Mutations in a nanobody designed against an Actinomycetes endonuclease domain-containing protein

Target sequence: MGRVDMLVGSRLVIEVDSVAHHTDASAYSNDRRRDLELVSRGYLVVRITWHQVMYDWERVEQHILEIVGAGDHLGRVRAA

Starting nanobody sequence: QVQLVESGGGLVQAGGSLRLSCAASGYTDSIFIMGWFRQAPGKEREGVAAMTTSGGETLYADSVKGRFTISRDKGKNTVYLQMDSLKPEDTATYYCAAHTSVIIDGRSRHWGQGTQVTVSS

Co-folded model of the target and the binder:
């Protein structure tokens, strides 16, 4: 798995955006490449911004609860 | 199940420094973000600084960047806010927050009770 920010169940990965101000094209591109790598191994990937963390967490939490309630956070993934 | 206890608040003159601490206890292995918010009377609670526990990503509000530093002690699940060059507009109740990777008591964000910081001119 490596350095995920949050793993919920066996397959739901939540990553906090590495670009706080959207001014670093390298960081932006690396985040998208990492998302693709995780999805290709069977993970569900949710990438959230620092603004969502600080000011909109209740909505993020409700969506996570919906994924968990459906059981979509569970399942087999392939190791790297 | 997750308890957060802030300390280090107080009264300080403009230009001075304070260091806030927040100790987390209970089910702490699931904490993946810790941070600080503040709320002045009559204002909305606002984010001040935050960091991930996994990779050292940090955020600072523009109003505190360069003056405040967030850090953590990995061995003790304690987060610190070093506040330098304090201004009267930094006066607020400061709250520690922790985000957990699992739902605890119906929530995945947990708050401390707050510590008062008052900056006199």
């Amino acid at each position: 798995m490596g350095r995920v920010d949050m793993l919920v169940g066996s397959r739901l990965v939540i990553e906090v955006d590495s670009v706080a101000h959207h001014t670093d094209a390298s960081a932006y591109s690396n985040d998208r490449r990492r998302d693709l790598e995780l999805v290709s191994r069977g993970y569900l990937v949710v990438r959230i911004t620092w603004h969502q963390v600080m000011y909109d967490w209740e909505r993020v939490e409700q969506h996570i609860l919906e994924i968990v309630g459906a059981g979509d956070h569970l399942g087999r993934v392939r190791a790297a | 199940q997750v308890q957060l206890v802030e300390s280090g608040g107080g009264l300080v003159q403009a230009g001075g420094s304070l260091r806030l601490s927040c100790a987390a206890s209970g089910y702490t292995d699931s904490i993946f973000i810790m941070g600080w918010f503040r709320q002045a009377p009559g204002k909305e609670r606002e984010g001040v600084a935050a960091m991930t526990t996994s990779g050292g990503e940090t955020l600072y509000a523009d109003s505190v960047k360069g003056r405040f530093t967030i850090s953590r002690d990995k061995g003790k699940n304690t987060v610190y806010l070093q506040m330098d060059s304090l201004k009267p507009e930094d006066t607020a109740t400061y709250y520690c927050a922790a985000h957990t990777s699992v739902i605890i008591d119906g929530r995945s964000r947990h708050w401390g009770q707050g510590t008062q910081v008052t900056v006199s001119s």

The nanobody initially covered target strand residues Met6 and Val16, loop residues Asp5 and Ser18, and a helical surface including Trp50, Val53, Met54, Trp57 and Glu61. All structures and outcomes here were computed, and no affinity was measured. Numbering is sequential along each chain, without an antibody scheme. Mutations were always in the nanobody, and each variant was compared with the parent sequence, the best design up to that point.

The first variant combined F32Y, E57D, S108N and R109M. Phe32 (CDR1) had touched target Asp5 and Met6, and Glu57 (CDR2) target Ser18. In CDR3, Ser108 had hydrogen-bonded to target Trp57 and Glu61, and Arg109 to the backbone of target Val53 and Met54. The result was a large predicted loss. The complex could not be modelled reliably, leaving the cause unclear.

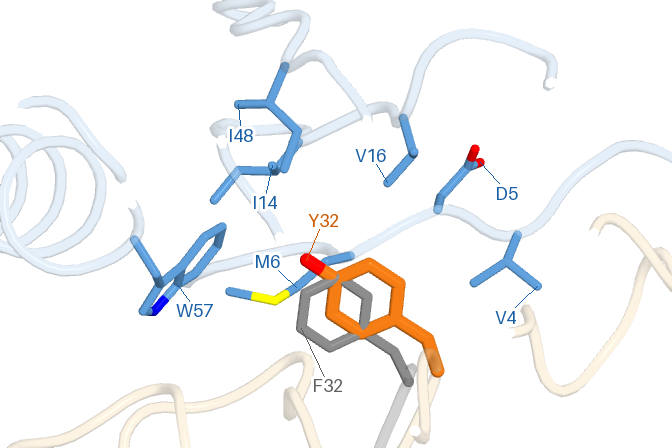
F32Y near target Asp5, Met6 and Val16, with the old side chain gray, the new one orange and target residues blue. Each close-up shows one of several predicted models, with close polar atoms joined by dashes; the text goes by what most predictions agree on, which may be fewer bonds.

V102T, S108L and R109M altered a valine with no stable contact and the same two hydrogen-bonding CDR3 residues. This variant was predicted to diminish binding. Leu108 lay against target Met6, Glu61 and Ile64, while Met109 still met target Trp57 but lacked arginine's bonds to the Val53 and Met54 backbone. Losing these may have loosened the interface, since several hydrogen bonds elsewhere also disappeared.

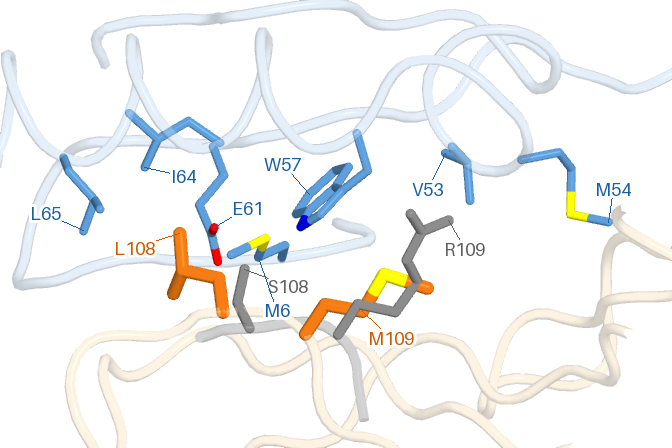
S108L and R109M near target Val53, Met54, Trp57 and Glu61.

F32W and E57D enlarged the ring beside target Asp5 and Met6 and shortened the acid beside target Ser18. The pair gave a predicted gain and became the parent sequence. Trp32 additionally reached target Ile14, Val16 and Trp57, while Asp57 hydrogen-bonded to target Trp50 and the Val19 backbone. The larger indole probably filled hydrophobic space that phenylalanine had left open, although either mutation could have contributed.

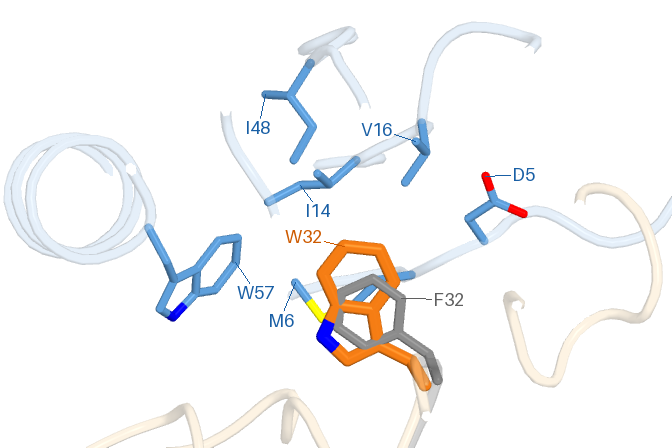
F32W with target Met6, Ile14, Val16 and Trp57.

W32Y replaced that indole, alongside S108L at target Glu61 and R109M, which removed an arginine now salt-bridged to target Glu58. The combination was expected to hurt. Tyr32 touched only target Asp5 and Met6, and Met109 could not form the salt bridge. Both reduced burial and lost charge pairing were plausible causes.

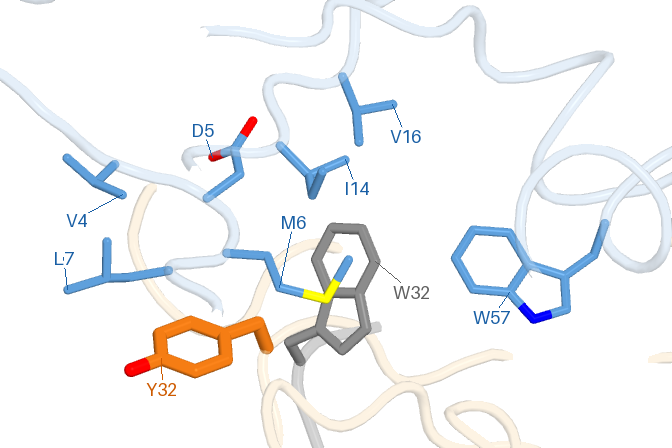
W32Y with target Asp5, Met6, Ile14 and Val16.

I33V trimmed a CDR1 residue resting on target Trp50 and Val53, and H99E replaced a CDR3 histidine that contacted target Val53 and Trp57. The variant was predicted to be strongly deleterious. No dependable binding geometry emerged, though a carboxylate would plausibly be costly to bury against these nonpolar residues.

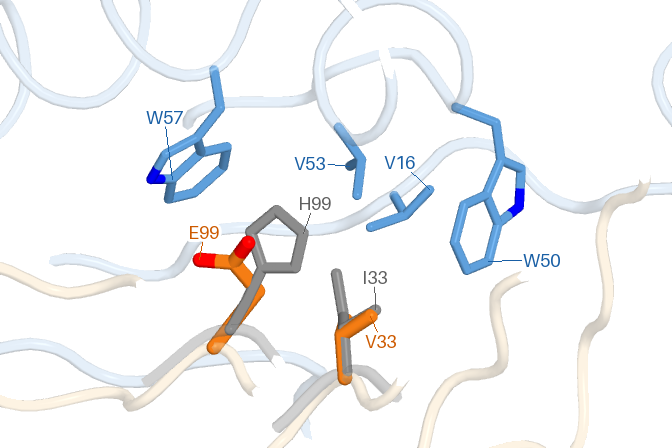
H99E and I33V near target Trp50, Val53 and Trp57.

In CDR2, T52S and S54I changed a threonine lying on target Trp50 and a serine hydrogen-bonded to target Asp5. Predicted binding fell sharply. Ser52 only grazed the tryptophan, Ile54 found no lasting partner, and Asp57 lost its bond to target Trp50. Removing the threonine methyl group may have left this surface poorly covered.

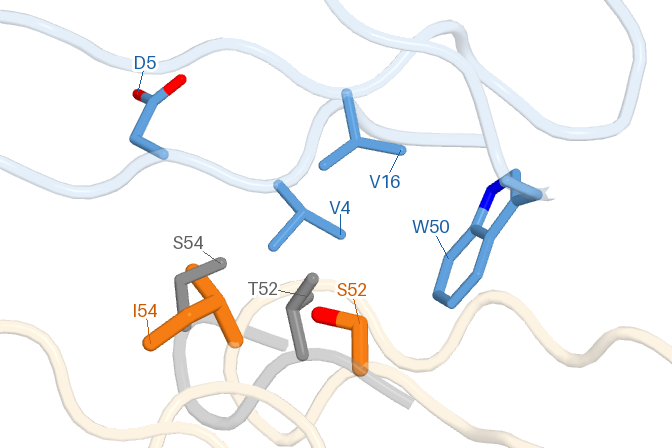
T52S and S54I near target Asp5, Val16 and Trp50.

W32Q, I33L and S108L altered the residues facing, respectively, the target's Met6 and Val16 patch, its Trp50 and Val53, and its Glu61. Together they were predicted to be highly damaging. The nanobody shifted, Gln32 bonded to the target Leu7 backbone, Leu33 disengaged, and Asp57 approached the like-charged target Asp5. A polar amide was probably a poor substitute for the buried indole.

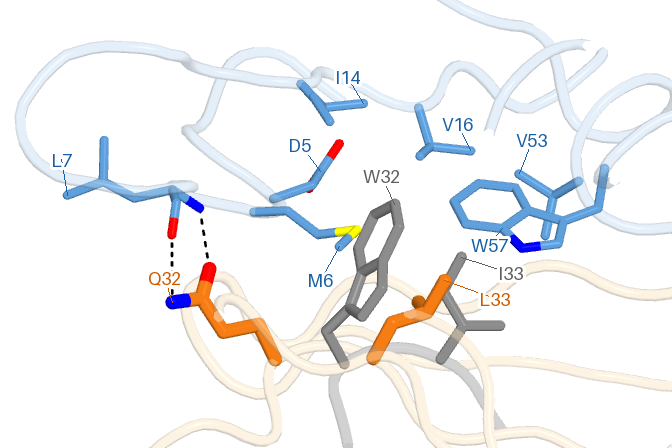
W32Q and I33L near target Met6, Leu7, Val16 and Val53.

L59W enlarged a CDR2 residue on target Trp50 and Met54, while S108V and R109L replaced the polar partners of target Glu61 and Glu58. A large predicted loss followed. Trp59 added contact with target Tyr55, but Val108 made no hydrogen bonds and Leu109 no persistent contact. The extra packing apparently could not offset the lost polar interactions.

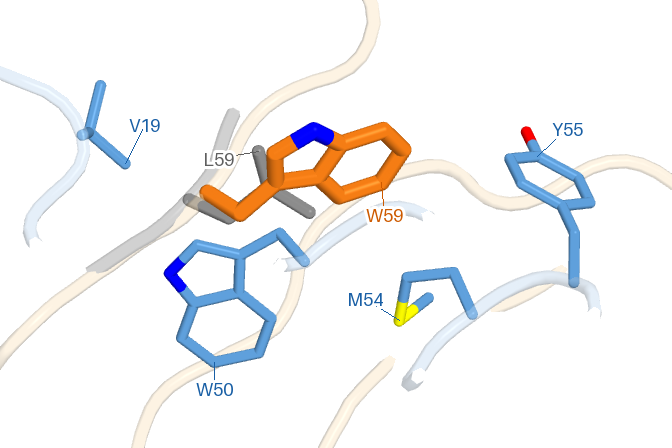
L59W with target Trp50, Met54 and Tyr55.

Another variant joined S54A, H99F, T100S and S101G. Ser54 had bonded to target Asp5 and His99 to the target Val53 backbone; Ser101 had touched target Met6, and Thr100 nothing consistently. The set was predicted to boost binding and was carried forward. Phe99 lay on target Val53 and Trp57, Ala54 met target Val4 and bonded backbone to backbone with Arg3, and Ser100 and Gly101 made only glancing contacts. A nonpolar ring may have suited position 99 better, and the former hydrogen bonds appeared dispensable, but no mutation was isolated.

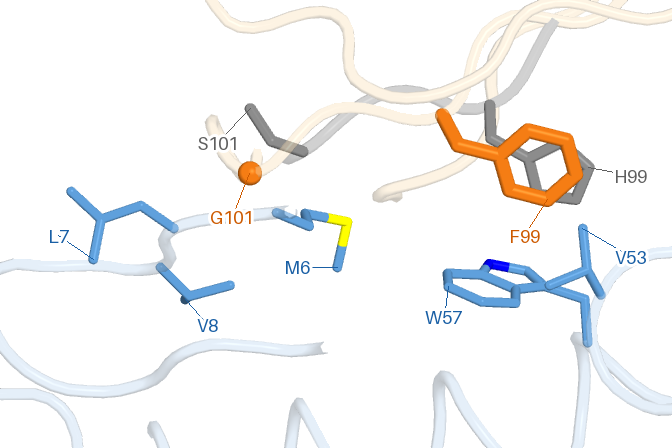
H99F and S101G near target Met6, Val8, Val53 and Trp57.

D29S changed a CDR1 residue that brushed target Arg3, and S108L removed the hydroxyl bonded to target Trp57 and Glu61. The pair was predicted to be neutral, and the parent sequence was kept. Leu108 retained the backbone bond to target Glu61 and gained contact with Ile64, perhaps compensating for the hydroxyl. This suggested that the earlier losses involving S108L arose mainly from its companion mutations.

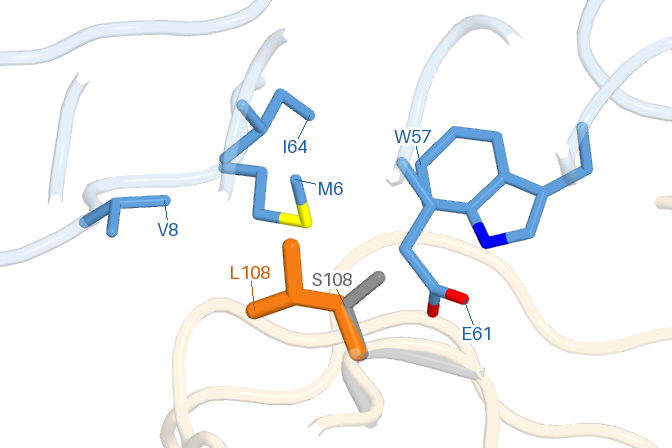
S108L with target Trp57, Glu61 and Ile64.

T52I, G55E and G106N replaced the threonine on target Trp50, a glycine without stable contacts, and a glycine skimming target Glu61 and Leu65. This variant was predicted to be beneficial and became the parent sequence. Ile52 spanned target Val4, Val16 and Trp50, Glu55 rested on Val4, and Asn106 on Leu65. Nanobody Ile31 now formed the backbone bond to target Arg3. Greater hydrophobic bulk at position 52 was a plausible contributor, consistent with the earlier serine result.

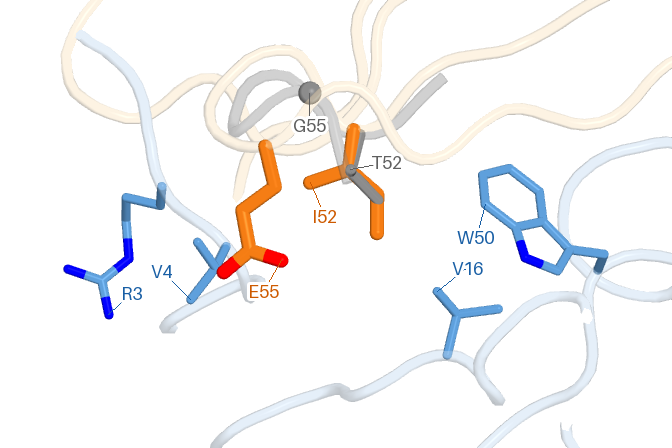
T52I and G55E near target Arg3, Val4, Val16 and Trp50.

W32Y was next paired with D57R. Trp32 by then contacted target Val4 through Met6, Ile14 through Val16, and Trp57, while Asp57 touched target Val19. The outcome was a predicted loss. Arg57 formed a salt bridge with target Asp5, but the nanobody moved, Tyr32 reached only target Asp5 through Leu7, and Ile33 left the helical surface. The new ion pair seemingly did not repay the lost packing.

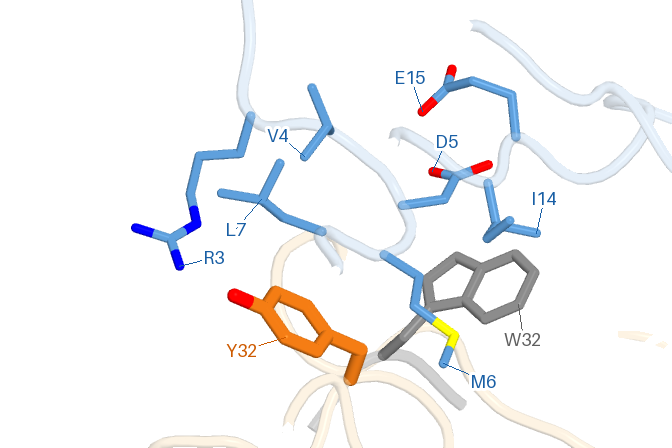
W32Y with target Val4, Asp5, Met6, Leu7 and Ile14.

D29T, I103T and S108G changed residues that skirted the target's N-terminus, lay on its Val8, and bonded to its Trp57 and Glu61, respectively. They were expected to hurt considerably. Thr29 had no stable contact, Thr103 merely brushed target Leu65, and Gly108 kept only the backbone bond. Unlike leucine, glycine offered no packing in exchange for the hydroxyl, which may have compounded the loss of the isoleucine.

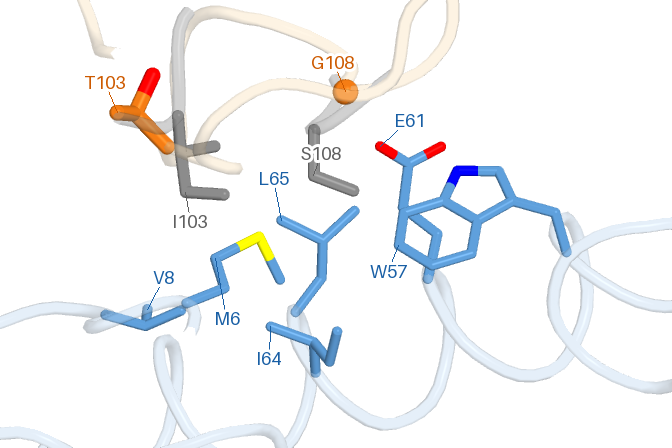
S108G and I103T near target Val8, Trp57, Glu61 and Leu65.

W32F, D57S and N106G reduced the side chains on the target's strand patch, Val19 and Leu65, respectively. The variant was predicted to diminish binding greatly. Phe32 retained only target Asp5, Met6 and Trp57, the other two residues made marginal contacts, and Ile52 and Glu55 separated from target Val4. The indole may therefore have helped hold the target's N-terminal loop in place.

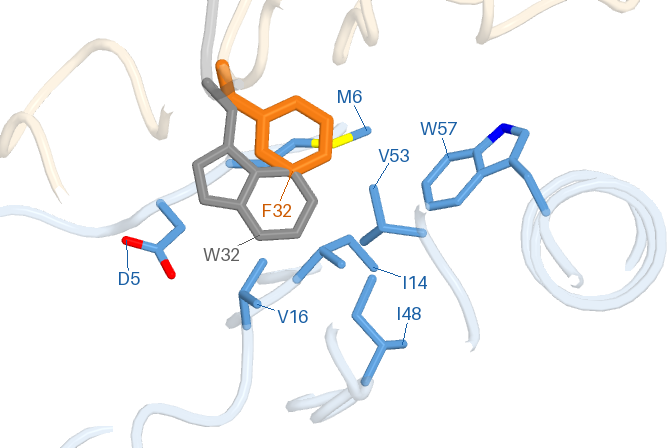
W32F with target Met6, Ile14, Val16 and Trp57.

W32F and N106G were also combined with G101S, at a glycine lightly touching target Met6 through Val8, and S108L, at the serine bonded to target Glu61. This was predicted to be severely damaging. Ser101 and Leu108 both met target Met6, but the nanobody shifted, Phe32 touched only target Asp5 and Met6, and the backbone bond to target Arg3 disappeared. Added CDR3 packing apparently could not replace the indole.

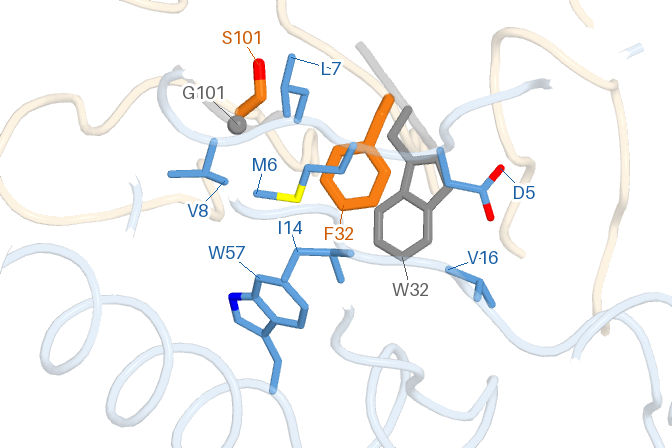
W32F and G101S near target Met6, Val8, Ile14 and Val16.

D29P, F99Y, S100Y and S108A altered light contacts with the target's N-terminus (Asp29) and Met6 (Ser100), the ring on its Val53 and Trp57, and the hydroxyl at its Glu61. The predicted loss was large. Tyr99 kept its packing and bonded to the target Val53 backbone, while Ala108 lost the side-chain bonds and Ile31 its bond to target Arg3. Proline may have distorted CDR1, but the contacts did not single out a cause.

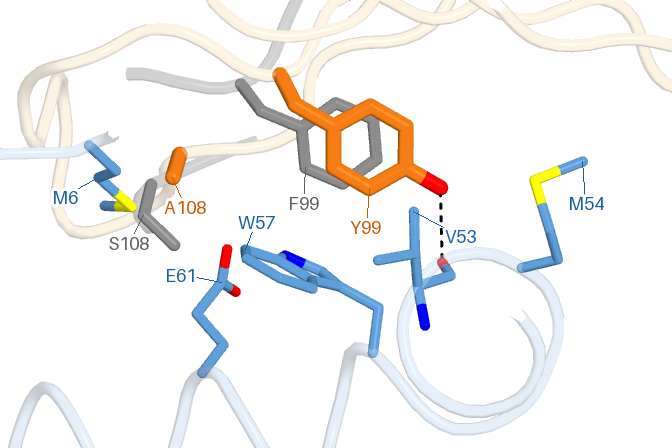
F99Y and S108A near target Met6, Val53, Trp57 and Glu61.

The best design carried F32W, T52I, S54A, G55E, E57D, H99F, T100S, S101G and G106N. Its interface was modelled with confidence, and it represented a large predicted gain over the start.

Final nanobody sequence: QVQLVESGGGLVQAGGSLRLSCAASGYTDSIWIMGWFRQAPGKEREGVAAMITAEGDTLYADSVKGRFTISRDKGKNTVYLQMDSLKPEDTATYYCAAFSGVIIDNRSRHWGQGTQVTVSS

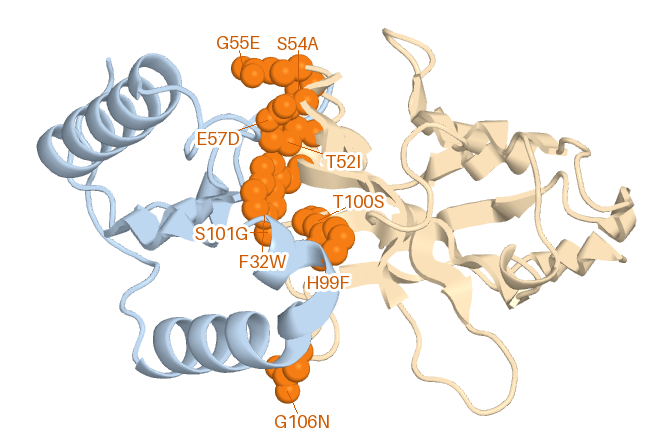
The whole final complex, with the target pale blue, the nanobody pale orange and side chains that differ from the start as orange spheres.

Overall, the predictions favored hydrophobic coverage of the target's strands and adjoining helices, bordered by polar contacts. Nanobody Trp32, against target Met6, Ile14, Val16 and Trp57, had the most consistent support, as every variant replacing it fared worse. Ile33, Ile52 and Phe99 supplied nonpolar surfaces for target Trp50, Val53 and Trp57, and Ile103 for target Val8. At the edges, the models favored Arg109 beside target Glu58, backbone pairing with target Arg3, and serine at position 108 near target Glu61, where leucine also appeared tolerated. They argued against smaller or polar residues in the hydrophobic core, an acid at position 99, and nonpolar replacements for Arg109. Because mutations were always made in groups, these preferences remained inferences.